The starting design is a 124-residue nanobody (VHH) set against Stage V sporulation protein G from Methanobrevibacter sp., or possibly one domain of it. It sits across an acidic surface made of strands, their connecting loops and the C-terminal helix. All structures and outcomes here are computed, so every verdict on binding is a prediction drawn from a modeled interface and none is a measurement.

Target sequence: MKKPEKKTESVVKSIEVTRAKQFDNGGVVFDVVINDVTIYGCRVIEYKGGDFVSFPSRKGSDDKYYNHVYVKLTDEDSKEIISQVEKKLEE

Starting nanobody: QVKLEESGGGLVQAGGSLRLSCAASERSSSILVMAWFRQAPGAEREFVAVIRLRGGKTYYADSVKGRFTISRDNAKVTVYLQMNNLKREDTAVYFCAVALRGLRIRSPERYDYWGQGTQVTVSS

Predicted starting complex, target first:
């Protein structure tokens, strides 16, 4: 159980949150440019006290969610996106 | 440390109005949102309204939309809650709160500083 193995390299070279909106129910939606790809309609979701990026998805007939787009984020990438969302909401 | 002081509570008849005030002990650029919560006897603390200090955007609980208005005085870092058309179910202790983070603004556990509360009692 000692130290985890070495770091995982990030595929993310750039991150820019371009718009964020908070709804009356507290939900947060945002758009982000990652590696020059614009992804509309991301959400911030809460899980066990933490905030996480959720990429656009649809609910299949089996009640499972299927991403329309996915980018593998390190913990650092995810925190950076969330930080930018917080800043964008202050504008 | 930010200290919050609420005022303006009291006894009012149903259909009446009250205006609550919350003053922060210091002006701080770290405060992102200020909110009102309320707690009736035997109930959990409930979100009422919140305002973002920089852009002035407001969000309300469904139960108070159209009747309550949150506003601010930028000169003093003071927020107000105008409560119109009060109903018996609005009876509660009203708490002012501030958060240094701007996510999950309806969740009481996300607020960093709280006032002591001011009682609002609506009689029939």

Numbering runs sequentially along each chain and follows no antibody scheme. The binder's Leu32 in CDR1 and Arg54 in CDR2 rest against Glu90 on the target helix. Also in CDR2, Arg52 reaches target Gln22 and Leu89, and Tyr59 lies over target Gln22 and Phe23. Framework Lys65 forms a salt bridge with target Asp24.

In CDR3, the binder's Leu103 contacts target Asp51 and Glu86, Ile105 meets Gln22, and Arg106 runs along the turn from Asp24 to Gly26. The binder's Arg104 and Arg110 both pair with target Asp51. Each variant is compared with the incumbent, meaning the best design so far, and every edit is on the binder.

The first variant is Arg54Lys, at the CDR2 arginine that leans on target Glu90. Predicted affinity is essentially unchanged, and the starting design remains the incumbent. The lysine only grazes Glu90. It keeps the positive charge, so the arginine's longer reach and broad guanidinium group seem to add little here.

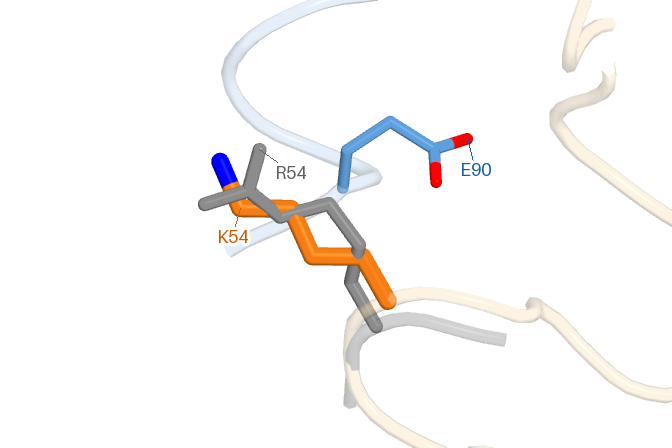
Arg54Lys beside target Glu90, with the old side chain in gray, the new one in orange and target residues in blue. Throughout, dashed lines are the polar contacts of just the one model drawn; the text counts only contacts that most of the models share.

Ser107Thr adds a methyl group to a CDR3 residue that has no lasting contact with the target. The variant comes out level in the prediction and is not kept. Threonine also stays clear of the target, while the binder's Arg52 loses its contact with target Leu89 at no evident net cost.

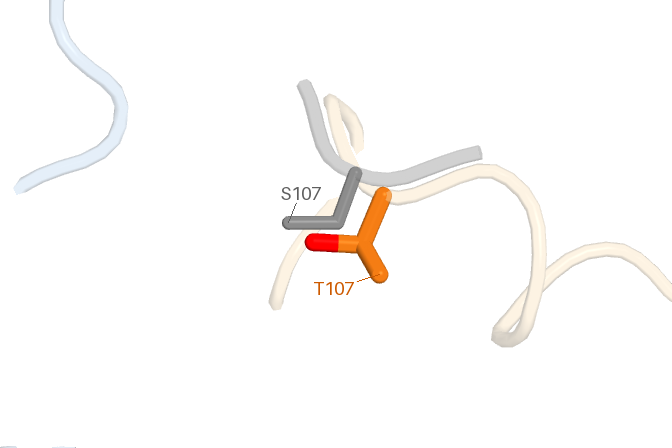
Ser107Thr, with no target residue close enough to be drawn.

Gly55Ser puts a small polar side chain on a CDR2 glycine that just brushes target Glu90. This variant is predicted to bind better and becomes the incumbent. The serine lightly touches both Glu90 and Glu91 at the end of the target chain. Such faint contacts hardly explain the gain, though a hydroxyl is compatible with nearby carboxylates, and replacing glycine may steady the loop.

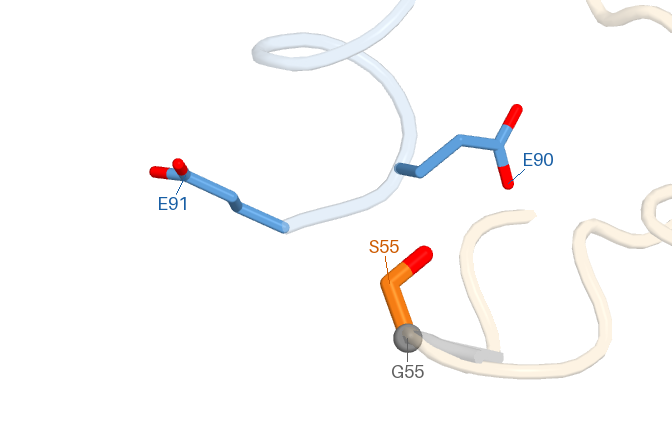
Gly55Ser near target Glu90 and Glu91.

Tyr59Gly removes the CDR2 aromatic ring that covers target Gln22 and Phe23. Predicted affinity falls steeply, and the tyrosine stays. The variant has no reliable placement on the target, so there are no new contacts to read. The ring probably supplies a broad packing surface that glycine cannot replace, and the extra backbone freedom may hurt too.

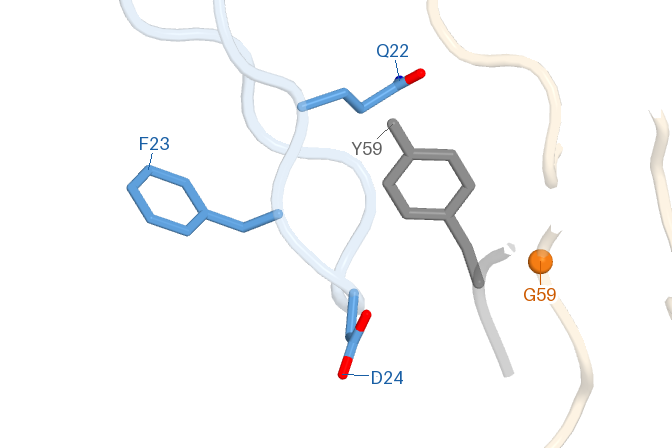
Tyr59Gly with target Gln22, Phe23 and Asp24.

Arg52Ile changes a CDR2 residue that, in the incumbent, hydrogen-bonds to target Gln22, lies against Leu89 and forms a salt bridge with Glu90. The variant comes out far behind in the prediction and is dropped. No dependable binding arrangement emerges. Isoleucine is short, branched and uncharged, so it presumably cannot link the target's strand and helix as arginine does.

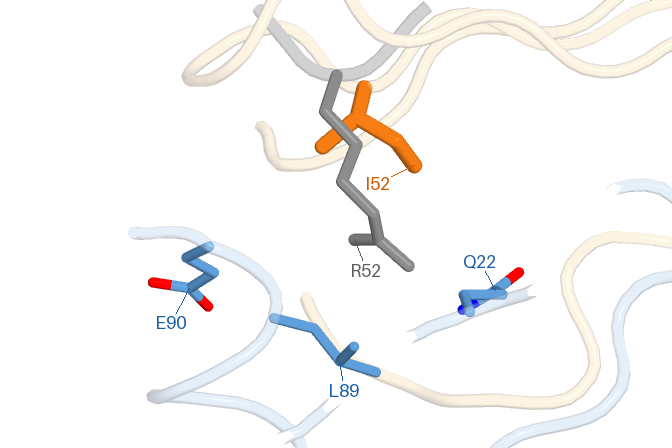
Arg52Ile with target Gln22, Leu89 and Glu90.

Arg52Glu reverses the charge of that same arginine, the partner of target Gln22, Leu89 and Glu90. It is predicted to bind much worse, so Arg52 is retained. The model cannot settle on a convincing complex. A carboxylate would likely repel Glu90, but since neutral isoleucine also fares badly, losing the arginine's own interactions may be explanation enough.

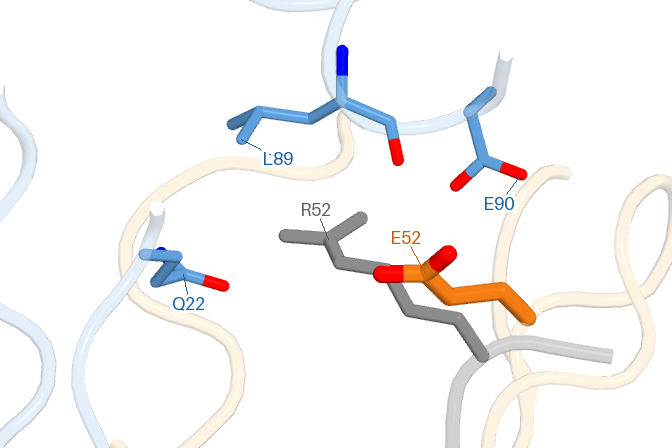
Arg52Glu with target Gln22, Leu89 and Glu90.

In CDR1, Leu32Met replaces the leucine resting on target Glu90 with a more flexible hydrophobic residue. The prediction shows about the same affinity, and the incumbent stands. Methionine makes the same contact with Glu90, which suggests that the exact shape of the side chain matters little.

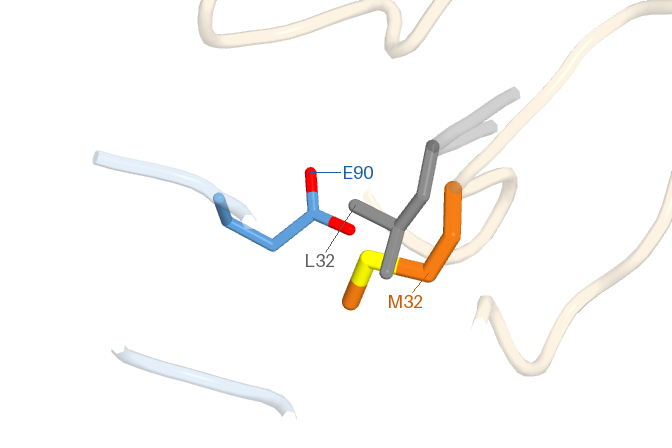
Leu32Met against target Glu90.

Leu32Lys brings a positive charge to that same point of contact with target Glu90. Predicted affinity rises, and the edit joins Ser55 in the incumbent. Lysine still lies against Glu90, although no salt bridge between them appears. Elsewhere, the binder's Arg104 gains one with target Glu46. Given the methionine result, a plausible reading is that lysine preserves the packing with its long carbon chain while adding general attraction to an acidic surface.

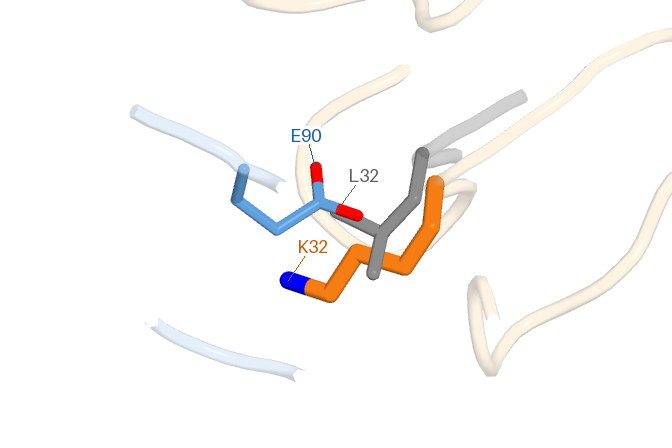
Leu32Lys against target Glu90.

Ser107Thr is now tried alongside Lys32 and Ser55, with the original serine still making no steady target contact. The variant comes out ahead in the prediction, and Thr107 is carried forward.

The threonine itself remains off the target, but two other CDR3 residues gain hydrogen bonds: the backbone of Leu103 to target Gln22, and Arg110 to the backbone of target Gly49. A beta-branched residue may favor a loop shape that positions them well. The same edit made no clear difference in the starting design, so its value appears to depend on the surrounding sequence.

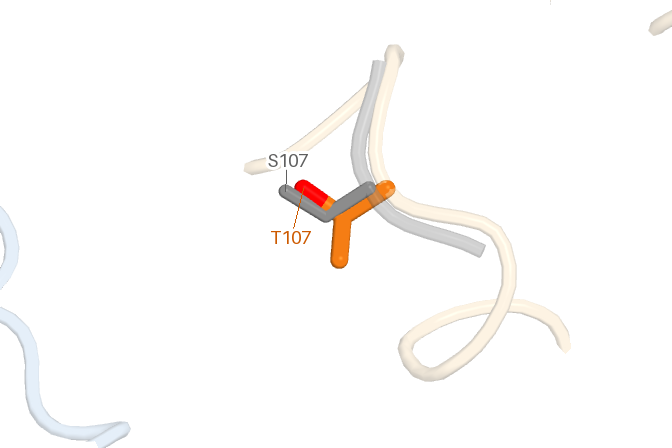
Ser107Thr, with no target residue within drawing range.

Ser55Asp places an acid where the binder's serine skims target Glu90 and Glu91. Predicted affinity falls sharply, so Ser55 stays. The modeled complex is too uncertain to give contacts. Repulsion from the two glutamates is the likely cause, which would fit the better showing of uncharged glycine and serine. Even a residue on the rim of an interface can be sensitive to charge.

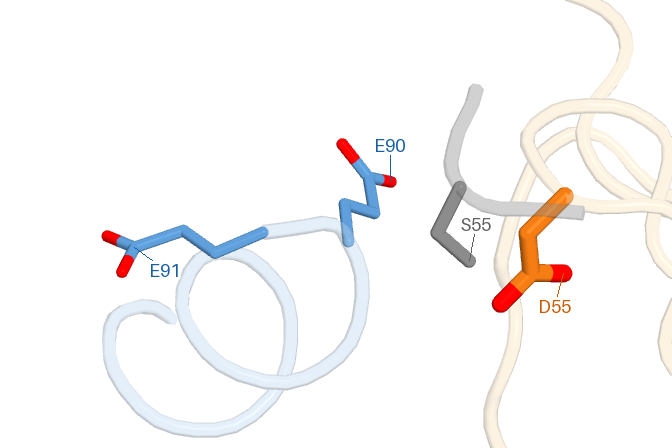
Ser55Asp near target Glu90 and Glu91.

Arg54Lys is tested on the current incumbent, where the arginine makes only glancing contact with target Glu90. It comes out neither ahead nor behind in the prediction, and Arg54 remains. Lysine touches Glu90 just as lightly, consistent with a peripheral position where either basic residue will do.

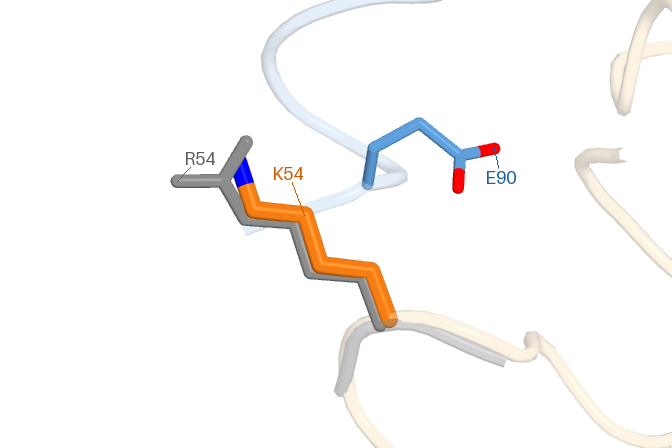
Arg54Lys near target Glu90.

Val33Ile slightly enlarges a CDR1 side chain that has no persistent target contact. The variant is predicted to bind better and takes over as the incumbent. Isoleucine does not engage the target either, but in CDR3, Ile105 now meets target Gly26 and Arg110 gains a salt bridge with target Glu46. The added carbon may improve packing within the nanobody and so adjust CDR3, though the contacts do not establish that mechanism.

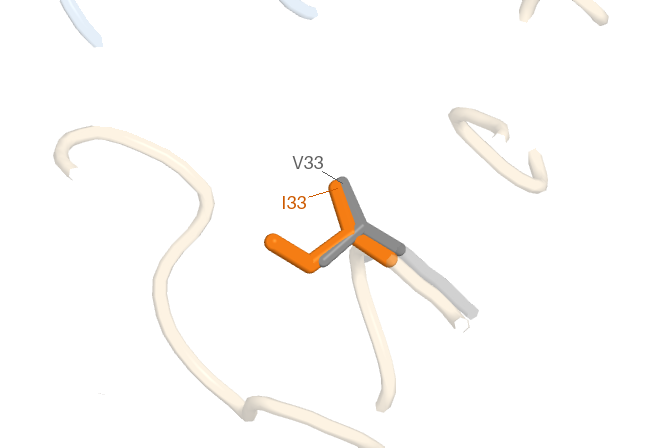
Val33Ile, with no target residue near enough to show.

Tyr59Leu substitutes an aliphatic side chain for the ring that now spans target Gln22, Phe23 and Asp24. The variant is predicted to bind worse and is set aside. Leucine reaches the same target residues, so the identity of its partners does not explain the loss. With glycine costing far more in its own comparison, the likely lesson is that bulk helps, and that tyrosine's flat ring or its hydroxyl adds something leucine lacks.

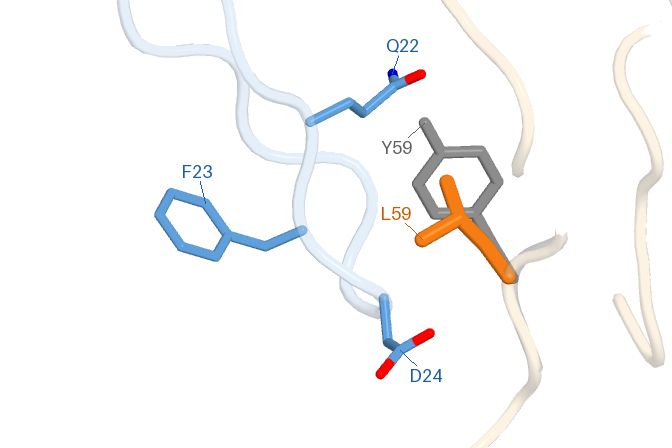
Tyr59Leu with target Gln22, Phe23 and Asp24.

Gly102Trp introduces the largest side chain at a CDR3 glycine lying in light contact with target Gln22, Glu86, Leu89 and Glu90. The prediction puts it far behind, and the glycine is kept. No trustworthy docked structure results. The glycine sits close to both strand and helix, so there is probably no room for an indole ring. The loop may also need a backbone conformation that glycine adopts most easily.

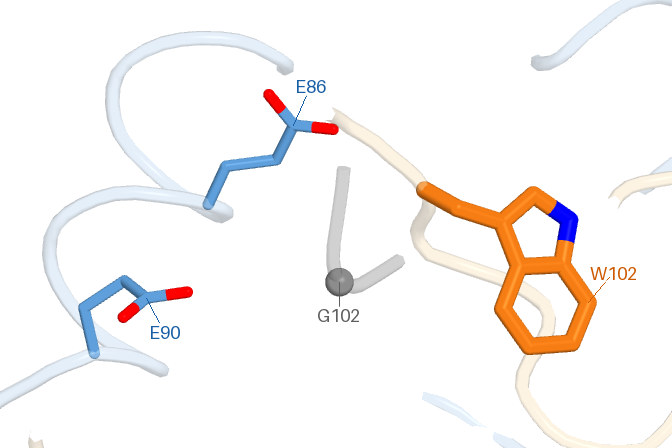
Gly102Trp with target Glu86 and Glu90.

Arg54Lys is made in the incumbent carrying Ile33, where the arginine grazes target Glu90 and Glu91. Predicted affinity holds roughly steady, and the edit is not adopted. Lysine brushes only Glu90, and the binder's Tyr59 loses contact with target Phe23. Neither shift seems to matter much overall, and the two basic residues again look interchangeable.

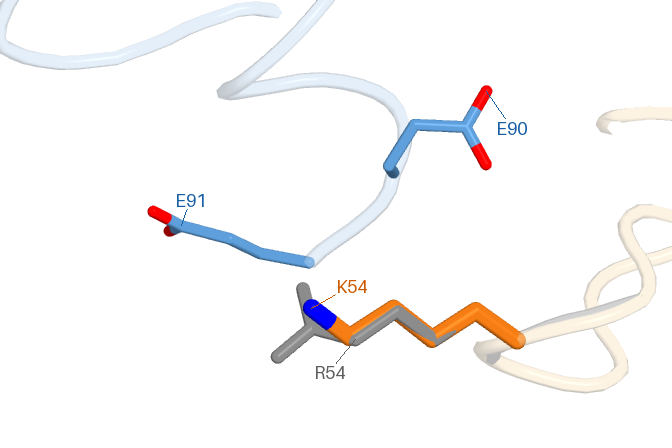
Arg54Lys near target Glu90 and Glu91.

Arg52Ile is applied to this incumbent too, replacing the arginine that still bonds to target Gln22, rests on Leu89 and pairs with Glu90. Predicted affinity falls by a wide margin, and Arg52 stays.

This time there is a structure to inspect, and isoleucine keeps only a packing contact with Glu90. The binder's Tyr59 loses contact with target Asp24, and the backbone hydrogen bonds from binder Tyr60 to Asp24 and from binder Leu103 to target Gln22 disappear. New contacts of Leu103 with target Val28 and of binder Arg106 with Asp24 do not compensate. The arginine therefore seems to help hold the wider interface in register.

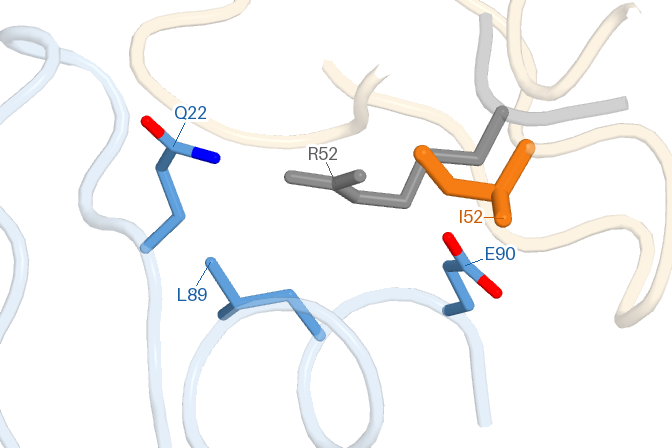
Arg52Ile with target Gln22, Leu89 and Glu90.

The best design overall is Leu32Lys + Val33Ile + Gly55Ser + Ser107Thr. It is predicted to bind far better than the starting nanobody, and its interface is modeled with confidence.

Final nanobody: QVKLEESGGGLVQAGGSLRLSCAASERSSSIKIMAWFRQAPGAEREFVAVIRLRSGKTYYADSVKGRFTISRDNAKVTVYLQMNNLKREDTAVYFCAVALRGLRIRTPERYDYWGQGTQVTVSS

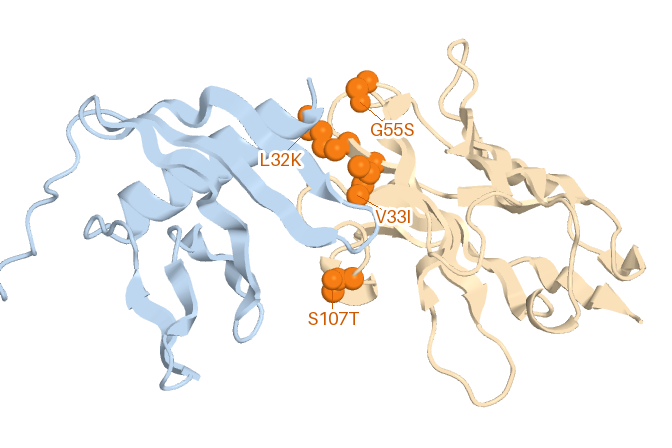
The whole final complex, with the target in pale blue, the binder in pale orange and the side chains that differ from the start as orange spheres.

For this target, the predictions favor a positively charged binder with a few well-placed packing residues. The clearest preferences are arginine at binder position 52, linking target Gln22 with Leu89 and Glu90, and tyrosine at 59, covering target Gln22 through Asp24. Facing the end of the target helix, they favor lysine at binder position 32, either arginine or lysine at 54, and a small, uncharged serine at 55. Isoleucine at 33 and, in the right background, threonine at 107 appear to help indirectly.

Much of the remaining modeled interface comes from binder residues that were never varied, so their importance is inferred from contacts alone. Arg101 pairs with target Glu86, Arg104 with Asp51, Arg110 with Glu46 and Asp51, and Lys65 with Asp24. The binder's Leu103 and Ile105 supply hydrophobic packing against the strands, while Arg104 and Arg106 hydrogen-bond to the target backbone.

The predictions argue against acidic residues at binder positions 52 and 55, against trading Arg52 for a short hydrophobic residue, against removing the ring at 59, and against a bulky side chain in place of Gly102.